Student: What is the target?

Tutor: It is a DUF2922 domain-containing protein from Selenomonas, possibly just one domain of it. The site takes in strands, a helix and nearby loops.

Student: Here is the target sequence: MKTLKMVFTLEAGGNITYSLNDPKEGLTRKEVTDVMQTMLDKKAVESAGEIATAIKDAYIYDASRLELE

And here is the starting nanobody: DVQLVESGGGLVQPGGSLRLSCAASGRTISDYAMGWFRQAPGKEREFVVAITWSGGTMDAVSLEGRFTISRDNAKNTVYLQINSLRPEDTAVYYCASSPSPDSLFLALRDGYAYWGQGTLVTVSS

The two are predicted to dock like this:
Amino acid sequence: MKTLKMVFTLEAGGNITYSLNDPKEGLTRKEVTDVMQTMLDKKAVESAGEIATAIKDAYIYDASRLELE
Amino acid sequence: DVQLVESGGGLVQPGGSLRLSCAASGRTISDYAMGWFRQAPGKEREFVVAITWSGGTMDAVSLEGRFTISRDNAKNTVYLQINSLRPEDTAVYYCASSPSPDSLFLALRDGYAYWGQGTLVTVSS
């Protein structure tokens, strides 16, 4: 199962992460980072009164379960 | 026209649970992204969770998995399950629907074209 992770740096140095399960196929880094930058520009990313100031990371986490024979 | 109607809000005790409903008309919810936002008194409306047209879900990790979005396409209804309720979860909860199926702007208020009237959740001891 694939999960898109979008990680932001908060003003005071912590992180906030958004996770999207089962992201669409063919998703590019540019598409994701453009969305993340828009979120920053609109000051839409905050946690407990702290706003995000930077993109820290964007990646696909892909994990699966193999059935034992 | 597209209408979204939230229900299920109310007064609950800390540690309790609620399920909110968002009944949609004027569009088929499985063709769009649907989201839940909340607005506490004196605060801006903030993102809670969303579901994409294909069934993928988005949340902020800071909410510790206490908020789960689901949908029943046959009833054209989206749900928000809220568990382990805390006083800071007190807010008006809003359902929203995207303008297009494949929007990635799921956590942005401006990424949604249609909004419900909201349902109040109050958590008190």
């Amino acid at each position: 199962m694939k999960t898109l992770k979008m990680v932001f740096t908060l003003e005071a140095g912590g992180n906030i992460t958004y996770s999207l399960n089962d992201p669409k196929e063919g998703l590019t880094r540019k598409e994701v980072t453009d969305v993340m930058q828009t979120m920053l520009d609109k000051k839409a990313v905050e946690s407990a009164g702290e706003i995000a100031t930077a993109i820290k990371d964007a990646y696909i986490y892909d994990a699966s379960r193999l059935e034992l024979e | 026209d597209v209408q979204l109607v939230e229900s299920g809000g109310g007064l609950v005790q800390p540690g309790g649970s609620l399920r909110l409903s968002c009944a949609a008309s004027g569009r088929t919810i499985s063709d769009y992204a649907m989201g839940w936002f909340r607005q506490a008194p004196g605060k801006e409306r903030e993102f809670v969770v969303a579901i994409t047209w294909s069934g993928g879900t988005m949340d902020a990790v800071s909410l510790e998995g206490r908020f789960t979005i689901s949908r029943d396409n046959a009833k054209n209804t989206v749900y928000l399950q809220i568990n382990s309720l805390r006083p800071e979860d007190t807010a008006v909860y809003y359902c929203a629907s995207s303008p297009s199926p494949d929007s990635l702007f799921l956590a942005l208020r401006d990424g949604y074209a249609y909004w419900g009237q909201g349902t109040l959740v109050t958590v008190s001891s």

How should I read the results?

Tutor: All structures and binding effects here are computed, and none has been checked by experiment. Numbering runs sequentially along each chain, with no antibody scheme.

Student: What do the binder mutations G56S in CDR2 and L108R in CDR3 do?

Tutor: The pair is predicted to be severely damaging. G56 grazes target L20, N21 and D22, while L108 rests against target M39 and K42. The variant has no reliable pose. Arginine beside a lysine could be repelled, but either mutation may be responsible.

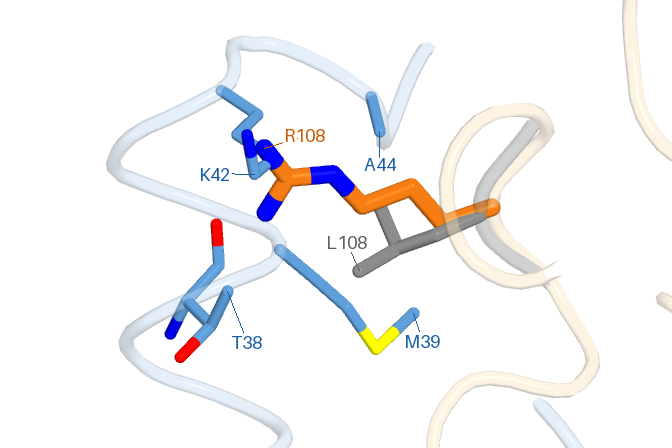
L108R, laid onto the earlier pose near target T38, M39, K42 and A44, with the old side chain gray, the new one orange and the target blue. These views use one predicted model apiece and draw its polar contacts as dashes; some don't hold up in repeat predictions, and the text doesn't count them.

Student: What about S54Q in CDR2 with L108F?

Tutor: They are predicted to be tolerated, without gain. Position 54 goes from no steady contact to brushing target K24. F108 keeps leucine's contacts and adds target A44, but binder D110 loses its salt bridge to target K42. These changes may cancel, and the starting design stays.

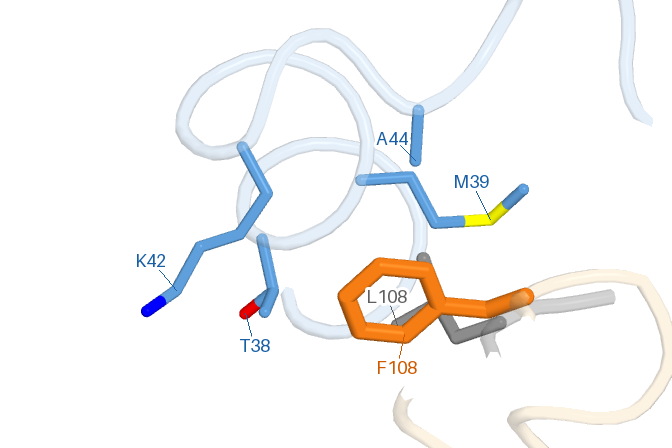
L108F beside target T38, M39, K42 and A44.

Student: And T52S in CDR2 with F105Y in CDR3?

Tutor: This pair is expected to enhance affinity and becomes the running best. S52 gives up a faint contact with target L20, and Y105 keeps target V35 but leaves T38. Binder M58 also loses target M6. The benefit may come from the framework, where binder E44 now packs and hydrogen-bonds with target E46, and binder E46 bonds to the backbone of target A48. Neither mutation can be credited alone.

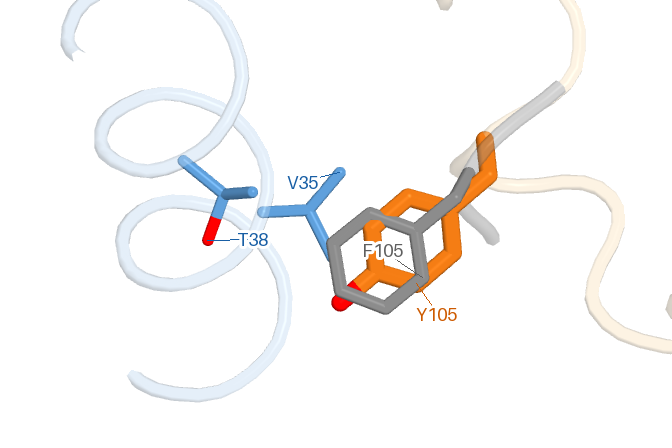
F105Y with target V35 and T38.

Student: How do T57Y in CDR2 and Y105M fare?

Tutor: They are expected to hurt badly. T57 hydrogen-bonds with target N21, including backbone to backbone, and Y105 lies on target V35. No dependable pose remains. Tyrosine might crowd the paired backbones, or methionine might replace the ring poorly.

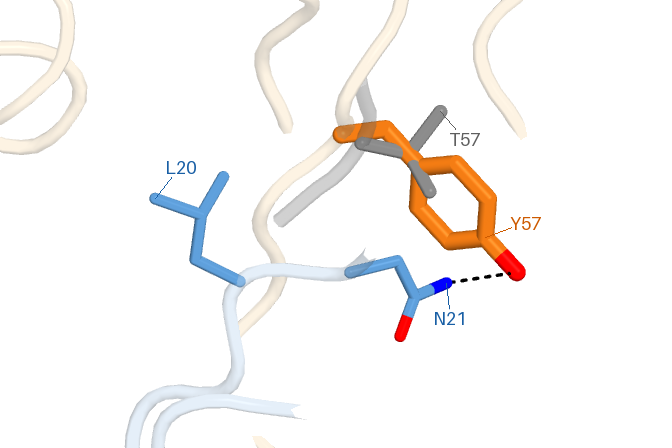
T57Y near target L20 and N21.

Student: Suppose we make S103G and A107V, both in CDR3?

Tutor: A much weaker binder is expected. S103 sits against target L20 and A107 against target Y18, and the variant cannot be placed with confidence. Glycine may loosen the loop, or branched valine may not fit where alanine does.

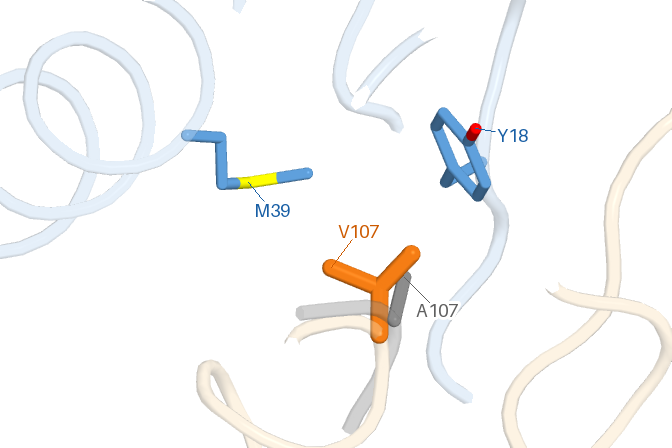
A107V next to target Y18 and M39.

Student: What happens with G56I and S103Y?

Tutor: Together they are predicted to be highly damaging. Where glycine only skims target N21, I56 packs against target Y18, S19 and L20. However, the pose shifts, position 103 loses target L20, and binder E44 loses its hydrogen bond to target E46. The new packing may come at the cost of the original fit.

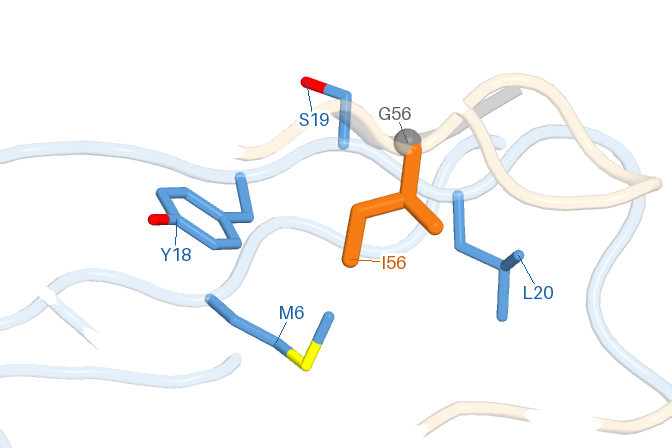
G56I with target M6, Y18, S19 and L20, the old binder laid onto the new pose.

Student: And L104W with Y105V in CDR3?

Tutor: These are expected to reduce affinity sharply. L104 nestles against target L27 and V35, with Y105 also on V35, and the variant yields no trustworthy pose. Both are still hydrophobic, so shape may be the problem: tryptophan is much larger than leucine, and valine much smaller than tyrosine.

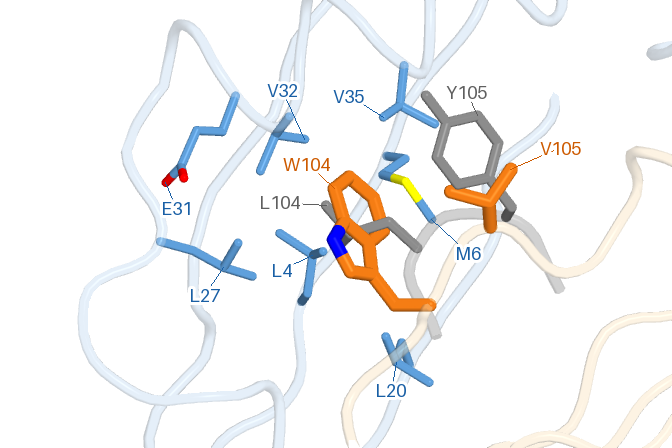
L104W and Y105V among target L4, L20, L27, V32 and V35.

Student: What does G56Q do alone?

Tutor: It is predicted to be advantageous, and joins the running best. Glycine's glancing contact with target N21 gives way to a hydrogen bond with the backbone of target D22. Glutamine's reach and polar tip plausibly suit this loop, and here the credit belongs to a single mutation.

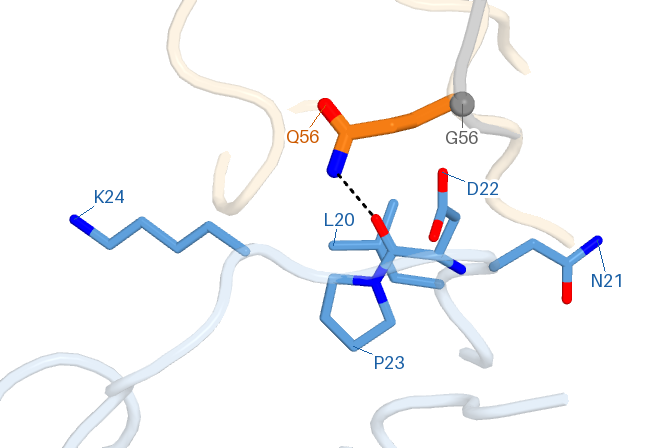
G56Q beside target N21, D22, P23 and K24.

Student: How about M58I in CDR2 with L104V?

Tutor: Expect a far weaker binder. M58 covers target Y18 and L20, and L104 covers target L27 and V35. The variant has no convincing pose. Both replacements are shorter and branch near the backbone, so they may fail to reach these surfaces.

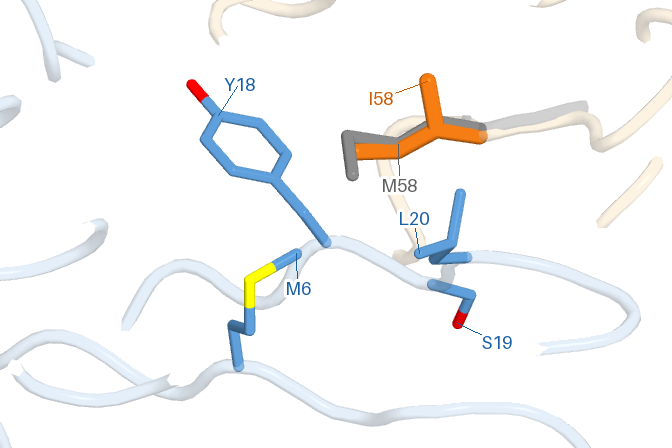
M58I with target M6, Y18, S19 and L20.

Student: And L104Y by itself?

Tutor: That is expected to hurt. Tyrosine keeps target L27 and V35, adds L4 and L20, and hydrogen-bonds to the K24 backbone. Binder Q56 and T57 also gain bonds to target N21. Yet binder S103 loses target L20, and binder D110 loses target K42. The ring may displace the rest of CDR3, so extra contacts need not mean a better fit.

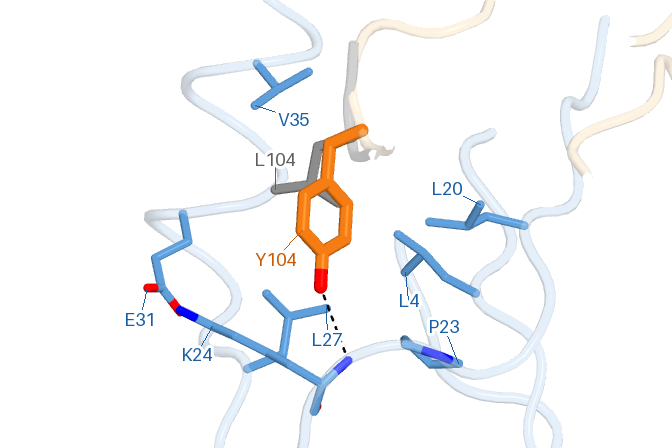
L104Y among target L4, L20, K24, L27 and V35.

Student: What of T57I with L104M?

Tutor: The combination is predicted to be tolerated, leaving the running best unchanged. I57 lacks threonine's hydroxyl but keeps the backbone pairing with target N21, and binder Q56 gains a bond to that residue's backbone. M104 holds target L27 and V35 and extends to L4 and V32. A flexible, nonpolar chain seems to suit this patch.

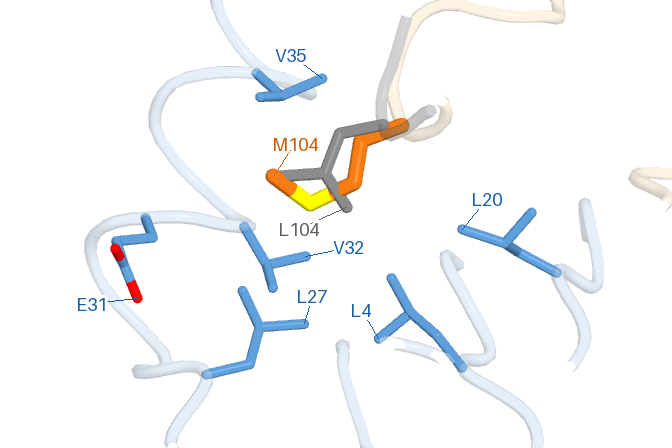
L104M among target L4, L27, V32 and V35.

Student: What does L104R bring?

Tutor: It is predicted to be very damaging. Arginine loses target L27 and hardly reaches V35. Binder L108 gains target A44, but binder S103, E46 and R109 lose their contacts with target L20, A48 and K43, respectively. A charge probably sits poorly in this hydrophobic patch, unsettling the wider interface.

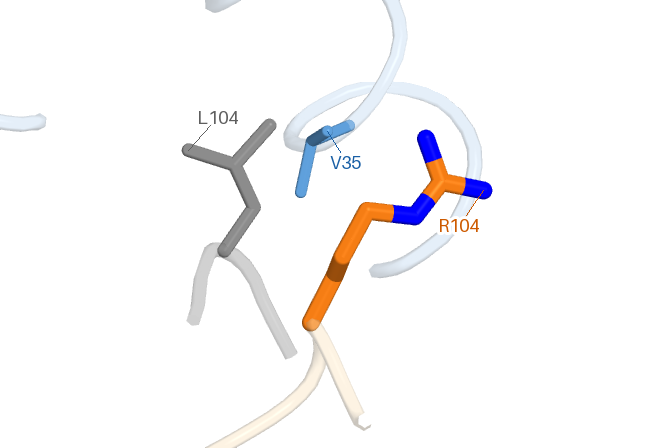
L104R near target V35, the old binder laid onto the new pose.

Student: And R109K with D110S, further along CDR3?

Tutor: Little change in affinity is expected, so neither is kept. K109 retains arginine's salt bridge with target E46 but drops its hydrogen bond to the backbone of target K43. S110 only brushes target K42, where aspartate packs. Preserving the charge pair may be enough here.

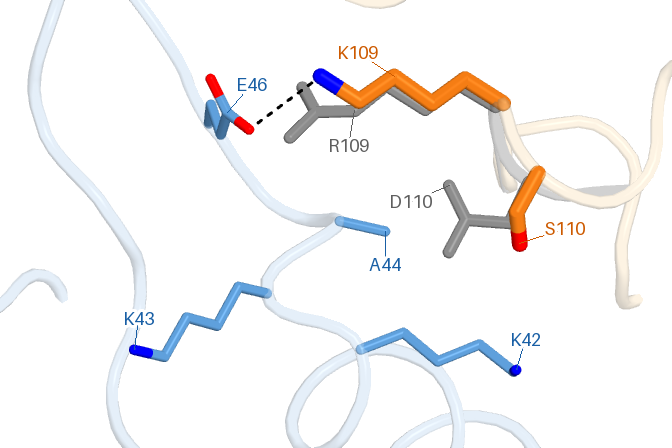
R109K and D110S with target K42, K43, A44 and E46.

Student: How does a round with S103P and L108Y go?

Tutor: It is expected to give a stronger binder, and both enter the running best. P103 stays on target L20 and may stiffen the loop. Y108 keeps target M39 and K42 and spreads onto T38 and A44, while binder Y105 and D110 lose their packing on T38 and K42, respectively. Broader coverage could help, but the earlier round with phenylalanine brings no gain, and proline's share is unknown.

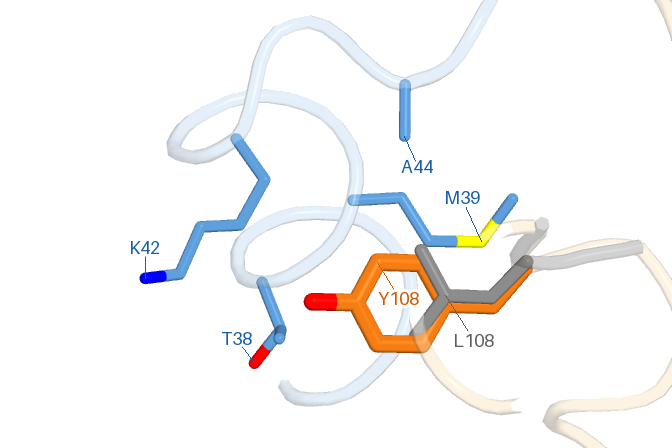
L108Y against target T38, M39, K42 and A44.

Student: What about T57N?

Tutor: It is predicted to be tolerated, though it is not adopted. Asparagine keeps the backbone pairing with target N21 and loses threonine's additional hydrogen bond, which suggests that bond is dispensable.

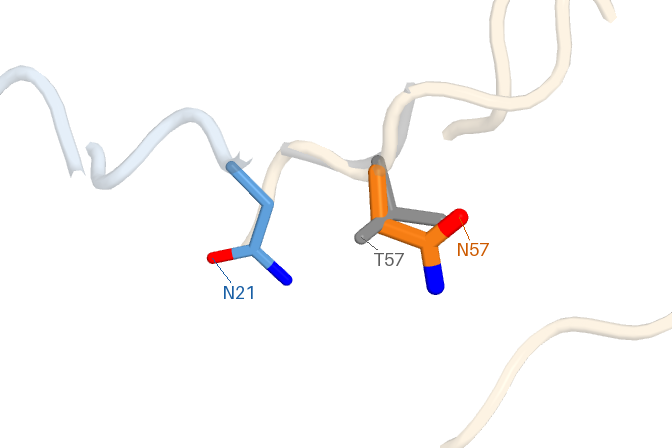
T57N beside target N21.

Student: And T57S with Y105F?

Tutor: They are expected neither to help nor to hurt, and the running best stands. Serine reproduces threonine's bonds to target N21, and phenylalanine lies on target V35 as tyrosine does. The hydroxyl at 105 appears to add little here.

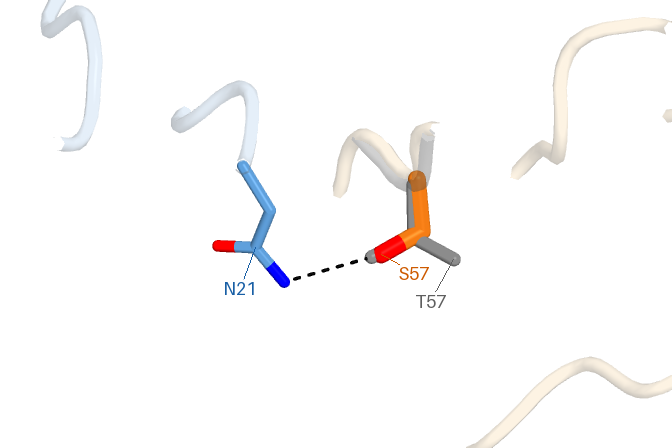
T57S beside target N21.

Student: What follows from P103R with Y105L?

Tutor: They are expected to reduce affinity. R103 keeps target L20 and hydrogen-bonds to the backbone of target D22, while binder Q56 loses that bond and merely packs there. L105 still meets target V35. Arginine may be competing with glutamine, though losing proline or the aromatic ring could also matter.

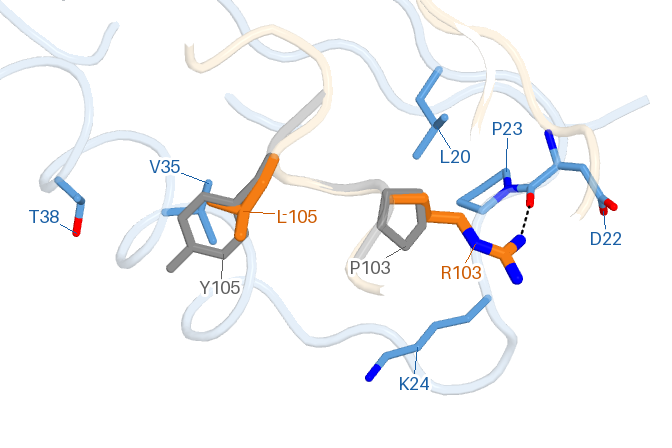
P103R and Y105L with target L20, D22, V35 and T38.

Student: How about L104Q with L106I in CDR3?

Tutor: A large loss of affinity is expected. L104 lies against target L27, V32 and V35, whereas L106 scarcely meets target L20. No credible pose emerges. A polar amide in the hydrophobic patch is the likelier cause, although isoleucine could alter the loop.

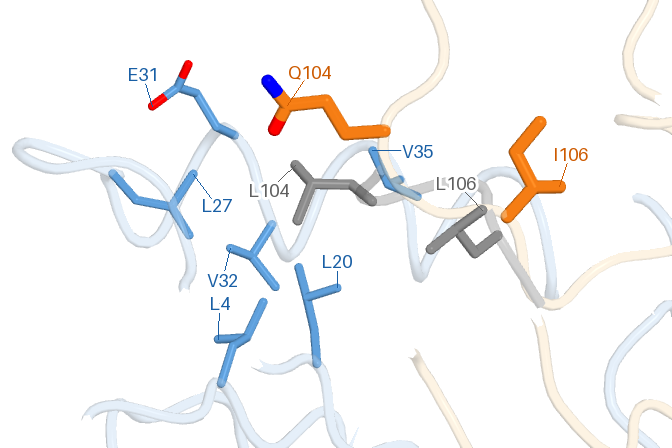
L104Q and L106I laid onto the earlier pose, near target L20, L27, V32 and V35.

Student: And Y108H with R109K?

Tutor: This pair is predicted to be damaging. The smaller histidine keeps target M39 and K42 but loses T38 and A44. K109 still packs on target A44, but lacks arginine's bond to target K43 and its salt bridge with target E46. Binder K43 also leaves target G49. Lysine keeps that bridge in the earlier round, so its effect may depend on its neighbors.

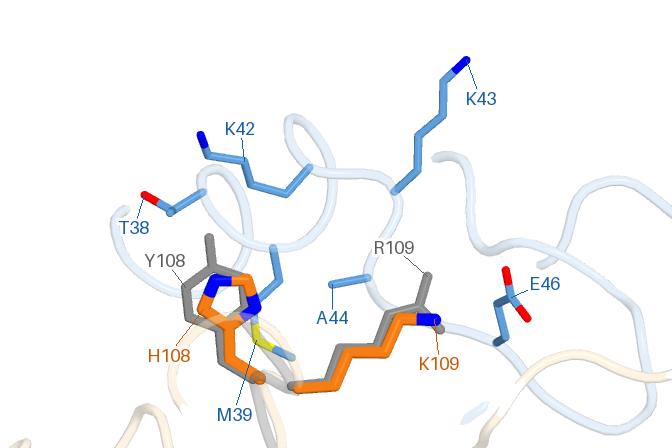
Y108H and R109K with target T38, M39, K42, K43, A44 and E46.

Student: Which design is best overall?

Tutor: It carries T52S, G56Q, S103P, F105Y and L108Y. It is expected to be a much stronger binder than the start, and its modeled interface is confident.

Its sequence is: DVQLVESGGGLVQPGGSLRLSCAASGRTISDYAMGWFRQAPGKEREFVVAISWSGQTMDAVSLEGRFTISRDNAKNTVYLQINSLRPEDTAVYYCASSPSPDPLYLAYRDGYAYWGQGTLVTVSS

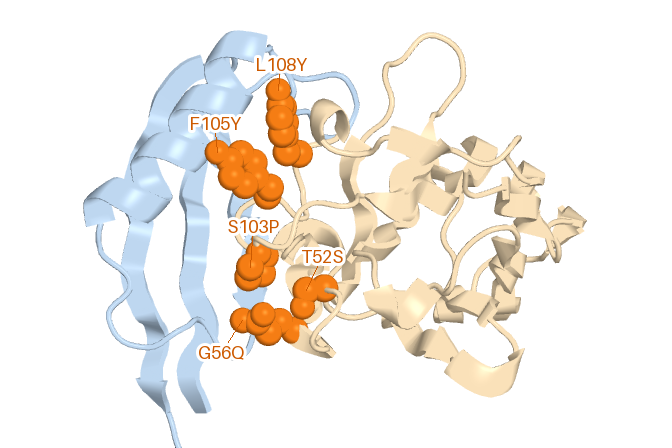
The final complex, with the target pale blue, the binder pale orange and the side chains that differ from the start as orange spheres.

Student: So what does this target want from a binder?

Tutor: The predictions favor backbone pairing of binder 57, 59 and 61 with target N21, S19 and T17. Threonine, serine, asparagine or isoleucine can serve at 57, and glutamine at 56 adds a bond to target D22. Binder F47, M58, A60 and A107 pack around target Y18, while the framework also meets the target loop from E46 to G49.

In CDR3, they favor leucine or methionine at 104 against target L27, V32 and V35, and an aromatic ring at 105. Proline at 103 paired with tyrosine at 108 covers target L20 and the stretch from T38 to A44, and arginine at 109 pairs with target E46.

They argue most directly against arginine or tyrosine at 104. Bulky residues at 103, tyrosine at 57, arginine at 108, and branched replacements at 58 or 107 also look risky, though each appears only alongside another mutation.